# Fitting a helical minibinder to a FixG domain

The binder covers a patch of beta strands and loops on its target, a FixG C-terminal immunoglobulin-like domain-containing protein from unclassified Chloroflexota. Hydrophobic side chains lie there among arginines and other polar residues, facing the first and third helices of the 69-residue minibinder.

Target sequence: MDPFSTEGSAGSWTVRWRITNESDRPIRLLAAQHPHSQFRTPETEIDREIAPGATADVALPVRFSESPGVVVENPFLILRFRENGDWRVLARVRVTAGKNGEPRAGDSVVQTMQKVGAAD

Starting binder: SSEEEEKQWTRDFDEASEVFDKILKENGGDVKKVRKKVLQYIAKNPLSKTIIELLLIFLMHLEQEAAQQ

The two are predicted to dock like this:
């Protein structure tokens, strides 16, 4: 999984993720979002199928206006997908404001998969 | 409906994230202190199962990141 690349100007950025299906089965990517208040995208409906081994590029609009050098410690990328039921991936991505205010992803991320509704 | 369930999950995520961010900032990123405070918060407060699970996931991610460095 590649960290995002960034385009835009102060306060309003587009971040681009590369999402790879590393499983043996096709998945349907249903939605993506960054829910953190300092690095926020509303949930974005996507509805794309990703074949086994294939990669999808996802561009998300992000509101981010922190001073250069500021670190947002706990932002997440949330993916919702369908493969024999609905699932979420929760990926923590530390974000640092660059020299021009651009959001910069930290290095590798830790991910958790969670079945939607299974926690009952 | 599943749309309502997703909206509630997102609201729970926001709440859990705000709690975790506050604990993280208050303890200077010290993983051991954050763990203690998160567990105390869970023990002291009537929280939904979803919020408890999210707080524990956030803690696990913090601990795993720290262990990789």
């Amino acid at each position: 999984m590649d960290p995002f690349s960034t385009e835009g100007s102060a306060g309003s950025w587009t971040v681009r993720w590369r999402i790879t299906n590393e499983s043996d089965r096709p998945i349907r990517l249903l939605a993506a979002q960054h829910p953190h208040s300092q690095f926020r995208t509303p949930e974005t409906e996507i509805d794309r199928e990703i074949a086994p081994g294939a990669t999808a590029d996802v561009a998300l609009p992000v509101r981010f206006s922190e001073s250069p050098g500021v670190v947002v410690e706990n932002p997440f990328l949330i993916l919702r997908f369908r493969e024999n039921g609905d699932w979420r991936v929760l990926a923590r991505v530390r974000v640092t404001a660059g020299k021009n205010g651009e959001p910069r992803a930290g290095d590798s991320v830790v991910q958790t998969m969670q079945k939607v509704g299974a926690a009952d | 409906s599943s749309e309502e369930e997703e909206k509630q999950w997102t609201r729970d995520f926001d709440e859990a994230s705000e709690v975790f961010d506050k604990i993280l900032k208050e303890n200077g990123g010290d993983v051991k202190k954050v763990r203690k405070k998160v567990l105390q918060y869970i023990a002291k407060n009537p929280l939904s199962k979803t919020i408890i699970e999210l707080l524990l996931i956030f803690l696990m991610h913090l601990e795993q990141e720290a262990a990789q460095q």

All structures and effects on binding here are computed predictions, not measurements. Each trial mutates the parent sequence, meaning the best design so far, and is compared with it. Mutated residues always belong to the binder.

## Trial 1

Problem: What follows from mutating aspartate 21 to glutamate in helix 1 and glutamine 64 to asparagine in helix 3?

Solution: Affinity is expected to stay about the same, so the parent sequence stands. Both swaps preserve the chemistry: Glu21 still hydrogen bonds to target His36, while also touching target Asn74, and Asn64 still rests against target Val110.

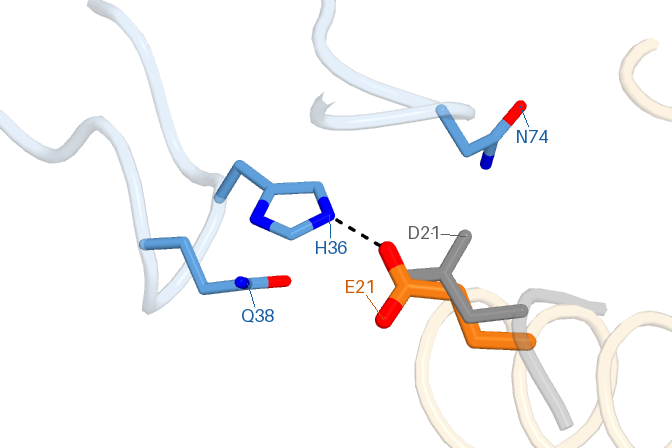
Aspartate 21 to glutamate, with the old side chain gray, the new one orange, and target His36, Gln38 and Asn74 blue. These views use one predicted model apiece and draw its polar contacts as dashes; the text goes by what most predictions agree on, which may be fewer bonds.

## Trial 2

Problem: How does the binder fare with glutamate 3 to alanine and leucine 24 to glutamine, both in helix 1?

Solution: The pair is expected to enhance affinity and is carried forward. Gln24 keeps leucine's contact with target Glu73, and its amide adds a hydrogen bond to target Asn74. Binder Asp21 and Thr10 gain hydrogen bonds to target Asn74 and Gln33, respectively. Position 3 makes no lasting contact, so Gln24 is the likelier contributor, though it is not tested alone.

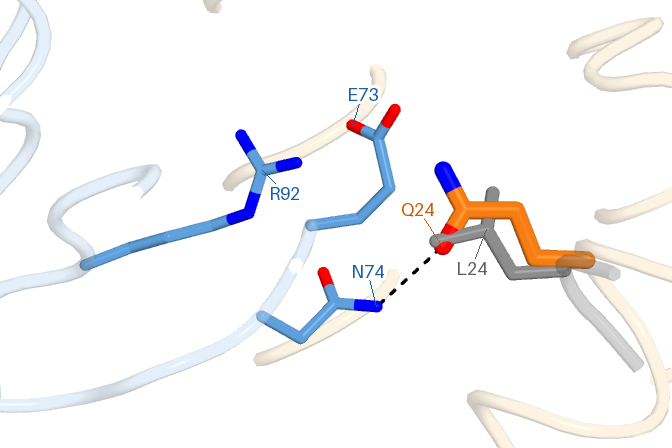
Leucine 24 to glutamine, with target Glu73, Asn74 and Arg92.

## Trial 3

Problem: What does leucine 62 to arginine do in helix 3?

Solution: It is expected to reduce affinity and is dropped. Leu62 only grazes target Arg92, and the mutant cannot be placed reliably. Repulsion between the two arginines is a possible cause.

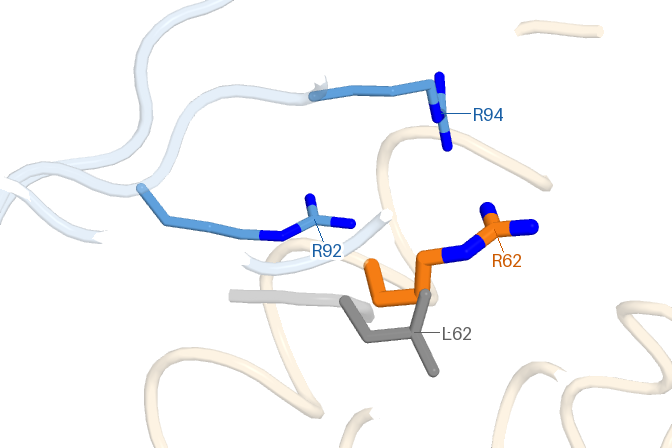
Leucine 62 to arginine, with target Arg92 and Arg94.

## Trial 4

Problem: What is the effect of phenylalanine 58 to valine in helix 3?

Solution: Little change in affinity is expected, and Phe58 stays. Valine still meets target Phe76 and adds target Asn74, although binder Ile57 loses target Thr112. A smaller hydrophobic group apparently suffices.

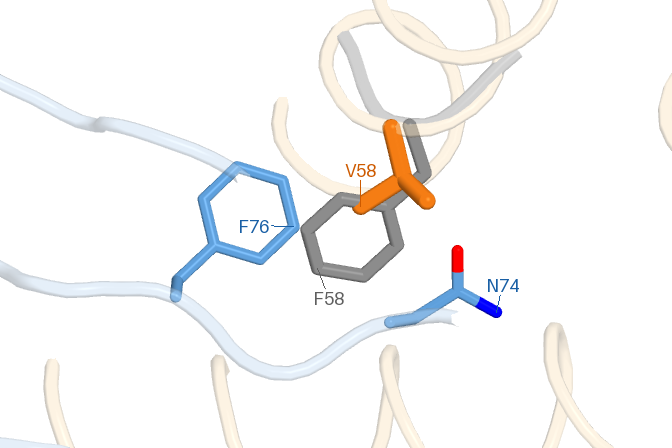
Phenylalanine 58 to valine, with target Asn74 and Phe76.

## Trial 5

Problem: In helix 1, what comes of tryptophan 9 to asparagine?

Solution: Reduced affinity is expected, so Trp9 remains. Its broad ring lies against target Ile78, Arg88 and Leu90 and hydrogen bonds to target Gln114. Asparagine hardly reaches Arg88, probably leaving this largely nonpolar patch uncovered.

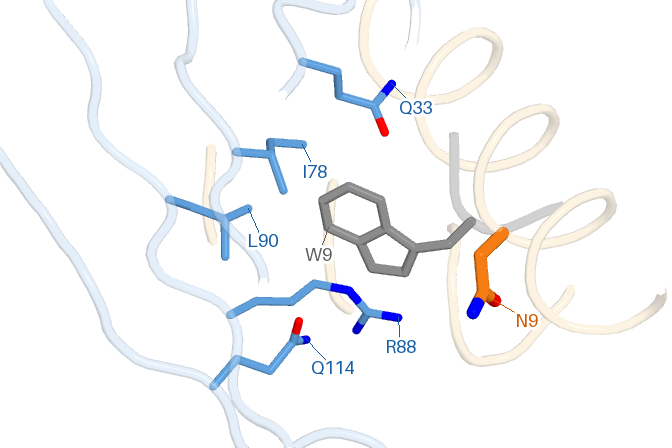
Tryptophan 9 to asparagine, with target Ile78, Arg88, Leu90 and Gln114.

## Trial 6

Problem: How does aspartate 14 to serine, in helix 1, affect binding?

Solution: This mutation is expected to enhance affinity and joins the parent sequence. Asp14 forms a salt bridge with target Arg40, whereas the small, neutral serine merely brushes target Pro35. The contacts do not explain the gain.

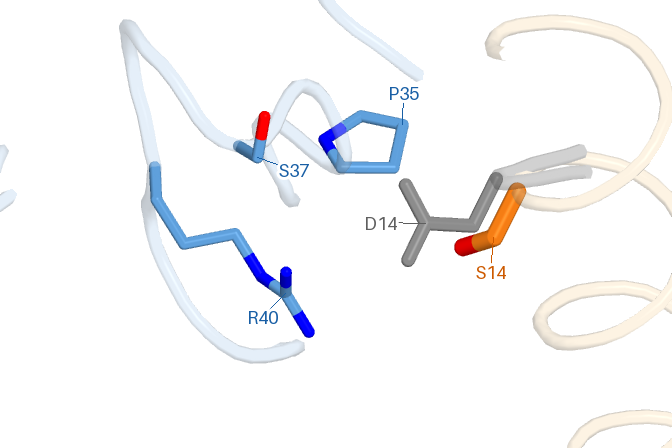
Aspartate 14 to serine, with target Pro35, Ser37 and Arg40.

## Trial 7

Problem: What happens when helix 3 takes isoleucine 57 to phenylalanine and histidine 61 to leucine?

Solution: Together they are expected to reduce affinity greatly, and neither is kept. His61 nestles among target Phe76, Arg92, Val110 and Gln111, hydrogen bonding to target Thr112 and the Val110 backbone. Leucine cannot form those bonds and retains only Phe76. Phe57 keeps its target neighbors and adds Phe76, so the loss may stem from position 61, though the extra bulk at 57 could contribute.

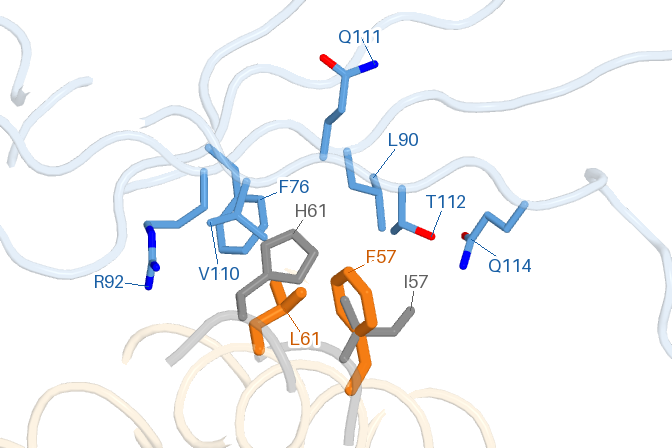
Histidine 61 to leucine and isoleucine 57 to phenylalanine, with target Phe76, Leu90, Val110 and Thr112.

## Trial 8

Problem: What results from tryptophan 9 to serine with histidine 61 to isoleucine?

Solution: A large reduction in affinity is expected, and the pair is discarded. Ser9 gives up tryptophan's packing, scarcely touching target Arg88. Ile61 contacts target Phe76, Arg92 and Val110 but lacks histidine's hydrogen bonds. Both helices probably lose part of their hold.

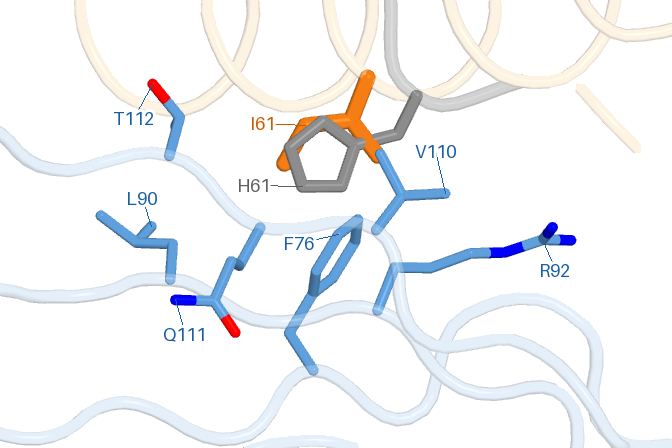
Histidine 61 to isoleucine, with target Phe76, Arg92, Val110 and Thr112.

## Trial 9

Problem: What about lysine 36 to glutamate in helix 2 and glutamate 53 to proline in helix 3?

Solution: Expected affinity is essentially unchanged, and neither is adopted. Position 36 has no stable target contact either way, and Pro53 gives up only a glancing one with target Gln114. Binder Trp9 loses its hydrogen bond to Gln114, suggesting that this bond is dispensable.

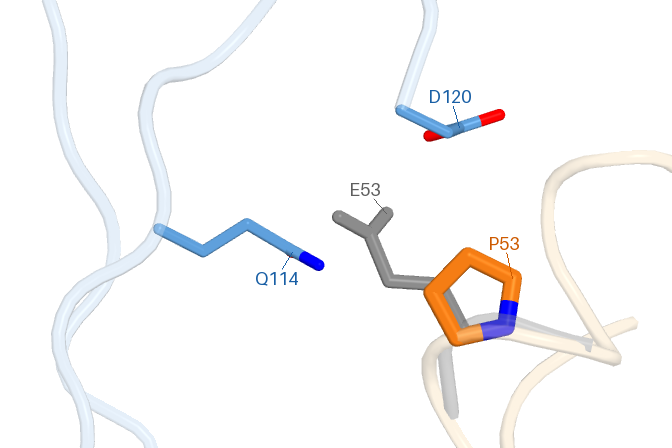
Glutamate 53 to proline, with target Gln114 and Asp120.

## Trial 10

Problem: How do histidine 61 to tyrosine and glutamine 68 to phenylalanine, both in helix 3, turn out?

Solution: They are expected to reduce affinity sharply and are dropped. Tyr61 keeps histidine's packing partners, but its hydrogen bonds go to the backbone of target Leu90 and Thr112. Binder Ile57 and Gln64 lose target Thr112 and Val110, respectively, perhaps displaced by the larger ring. Phe68 also loses faint contacts with target Ser108 and Val110, so the cause may be shared.

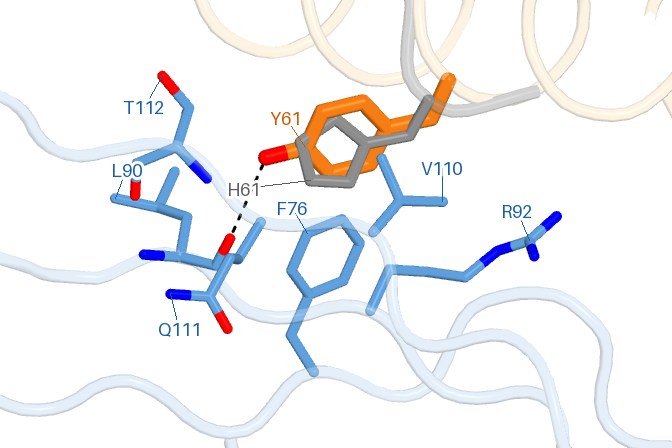
Histidine 61 to tyrosine, with target Phe76, Leu90, Val110 and Thr112.

## Trial 11

Problem: What follows from phenylalanine 13 to tyrosine in helix 1 and glutamate 65 to tyrosine in helix 3?

Solution: Enhanced affinity is expected, and both enter the parent sequence. Tyr65 replaces salt bridges to target Arg92 and Arg94 with packing against them, and removes a negative charge near target Glu73. Aromatic rings pair well with arginine, which may help. Tyr13 keeps target Pro35 but loses target Phe76 and Ile78. Neither mutation can be credited alone.

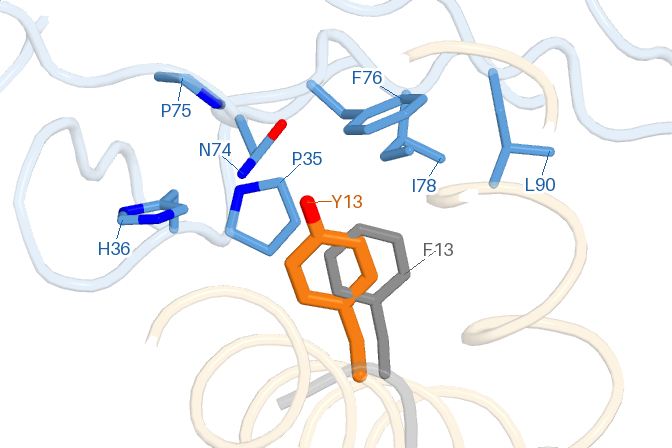
Phenylalanine 13 to tyrosine, with target Pro35, Phe76 and Ile78.

## Trial 12

Problem: What does glutamate 6 to tyrosine do in helix 1?

Solution: It is expected to reduce affinity, so Glu6 stays. Tyrosine packs against and hydrogen bonds to target Gln33, but forfeits salt bridges to target Arg80 and Arg88. Those bridges seem to outweigh any repulsion between Glu6 and target Glu43.

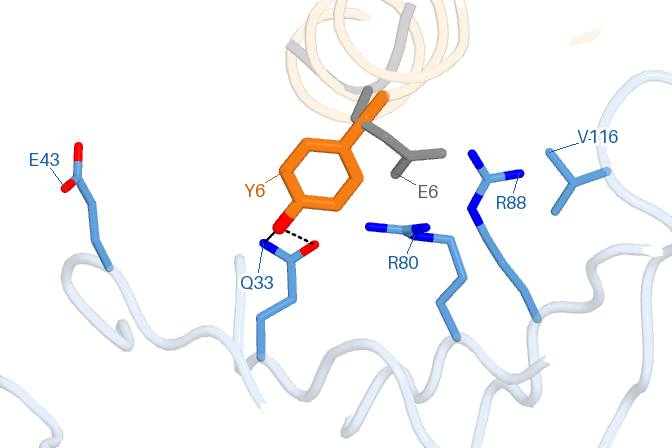
Glutamate 6 to tyrosine, with target Gln33, Glu43, Arg80 and Arg88.

## Trial 13

Problem: How does helix 1 fare with tryptophan 9 to phenylalanine and tyrosine 13 to phenylalanine?

Solution: The combination is expected to reduce affinity and is set aside. Phe13 adds target Phe76, Ile78 and Leu90, but Phe9 loses Ile78 and Leu90, keeping only target Arg88. The smaller ring at 9 is a plausible cause, although losing the Tyr13 hydroxyl may also matter.

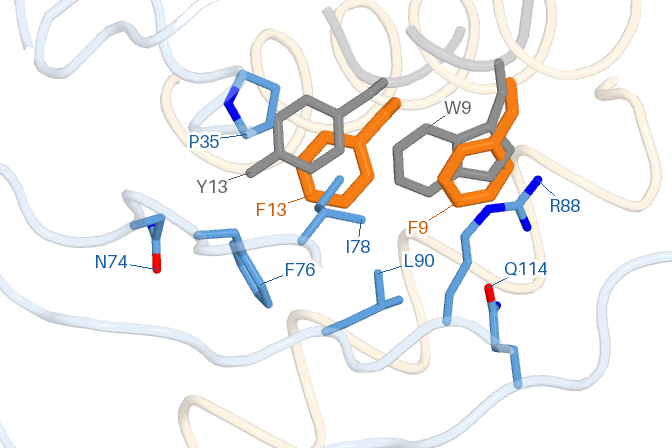
Tyrosine 13 to phenylalanine and tryptophan 9 to phenylalanine, with target Phe76, Ile78, Arg88 and Leu90.

## Trial 14

Problem: What is the effect of glutamine 24 to tyrosine in helix 1?

Solution: Affinity is expected to fall, and Gln24 is retained. Tyrosine still leans on target Glu73 but lacks the hydrogen bond to target Asn74, as leucine does. This supports a role for that bond.

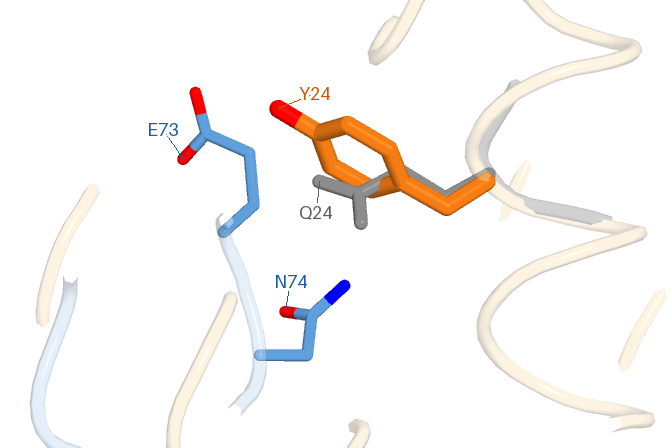
Glutamine 24 to tyrosine, with target Glu73 and Asn74.

## Trial 15

Problem: What comes of tryptophan 9 to glycine with histidine 61 to phenylalanine?

Solution: These mutations are expected to reduce affinity greatly and are not kept. Neither new residue is modelled with confidence. Glycine has no side chain to cover target Ile78, Arg88 and Leu90, and phenylalanine's ring cannot hydrogen bond to target Thr112, so both may contribute.

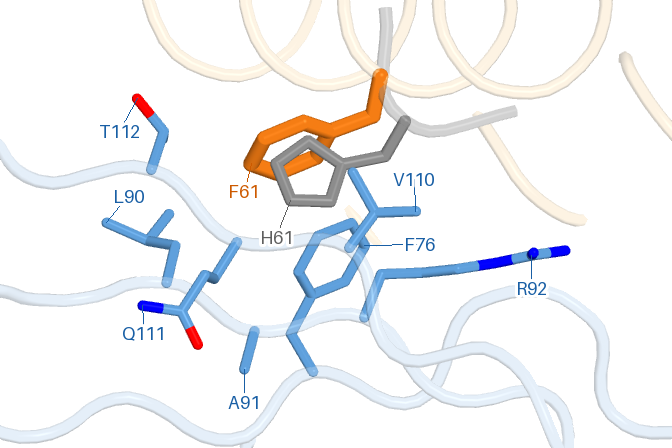
Histidine 61 to phenylalanine, with target Phe76, Arg92, Val110 and Thr112.

## Trial 16

Problem: How do glutamine 24 to serine and histidine 61 to aspartate affect binding?

Solution: Much lower affinity is expected, so the parent sequence stands. The new contacts are too uncertain to read. Serine may be too short to reach target Asn74, and aspartate would put a charge where histidine's ring meets target Phe76 and Val110.

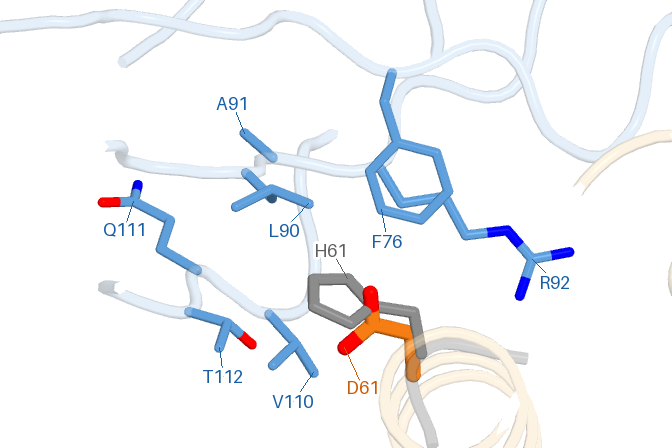
Histidine 61 to aspartate, with target Phe76, Arg92, Val110 and Thr112.

## Trial 17

Problem: What does methionine 60 to asparagine do in helix 3?

Solution: It is expected to leave affinity about level and is not adopted. Met60 only skims target Thr112 and asparagine makes no persistent contact, so there seems little to lose.

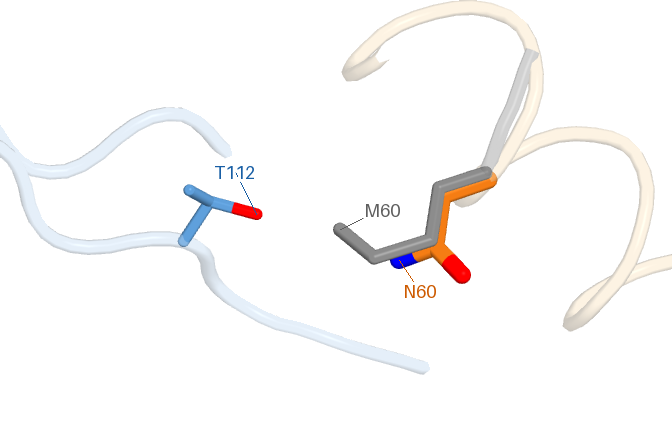
Methionine 60 to asparagine, with target Thr112.

## The resulting design and what the target favors

The best design overall comes from trial 11: SSAEEEKQWTRDYSEASEVFDKIQKENGGDVKKVRKKVLQYIAKNPLSKTIIELLLIFLMHLEQYAAQQ

It carries glutamate 3 to alanine, phenylalanine 13 to tyrosine, aspartate 14 to serine, leucine 24 to glutamine and glutamate 65 to tyrosine. Together these are expected to enhance affinity greatly over the start, and the interface is predicted with confidence.

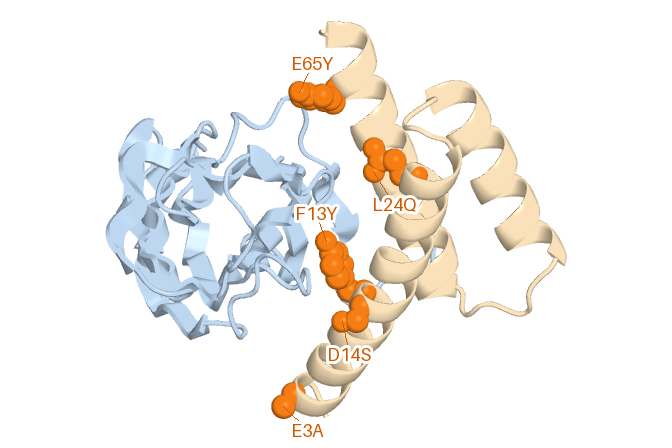
The final complex, with the target pale blue, the binder pale orange and side chains that differ from the start as orange spheres.

On binder helix 1, the predictions favor a large tryptophan ring at 9 over target Ile78, Arg88 and Leu90, and an acidic residue at 6 beside target Arg80 and Arg88. They also favor hydrogen bonding to the target's loops, with glutamine at 24 reaching Asn74 and either aspartate or glutamate at 21 reaching His36. At binder position 14, serine is preferred to aspartate despite the lost salt bridge.

On helix 3, they favor histidine at 61, a compact polar ring that packs against target Phe76 and Val110 while bonding to target Thr112. Every replacement is predicted to fare far worse, although each comes with a second mutation. Tyrosine at 65, against target Arg92 and Arg94, is favored jointly with tyrosine at 13, against target Pro35. Position 58 accepts phenylalanine or valine, and peripheral positions 36, 53 and 60 tolerate the changes tried.

The predictions argue against shrinking binder Trp9, replacing binder His61, placing tyrosine at 6 or 24, or putting arginine at 62 near the target's own arginines.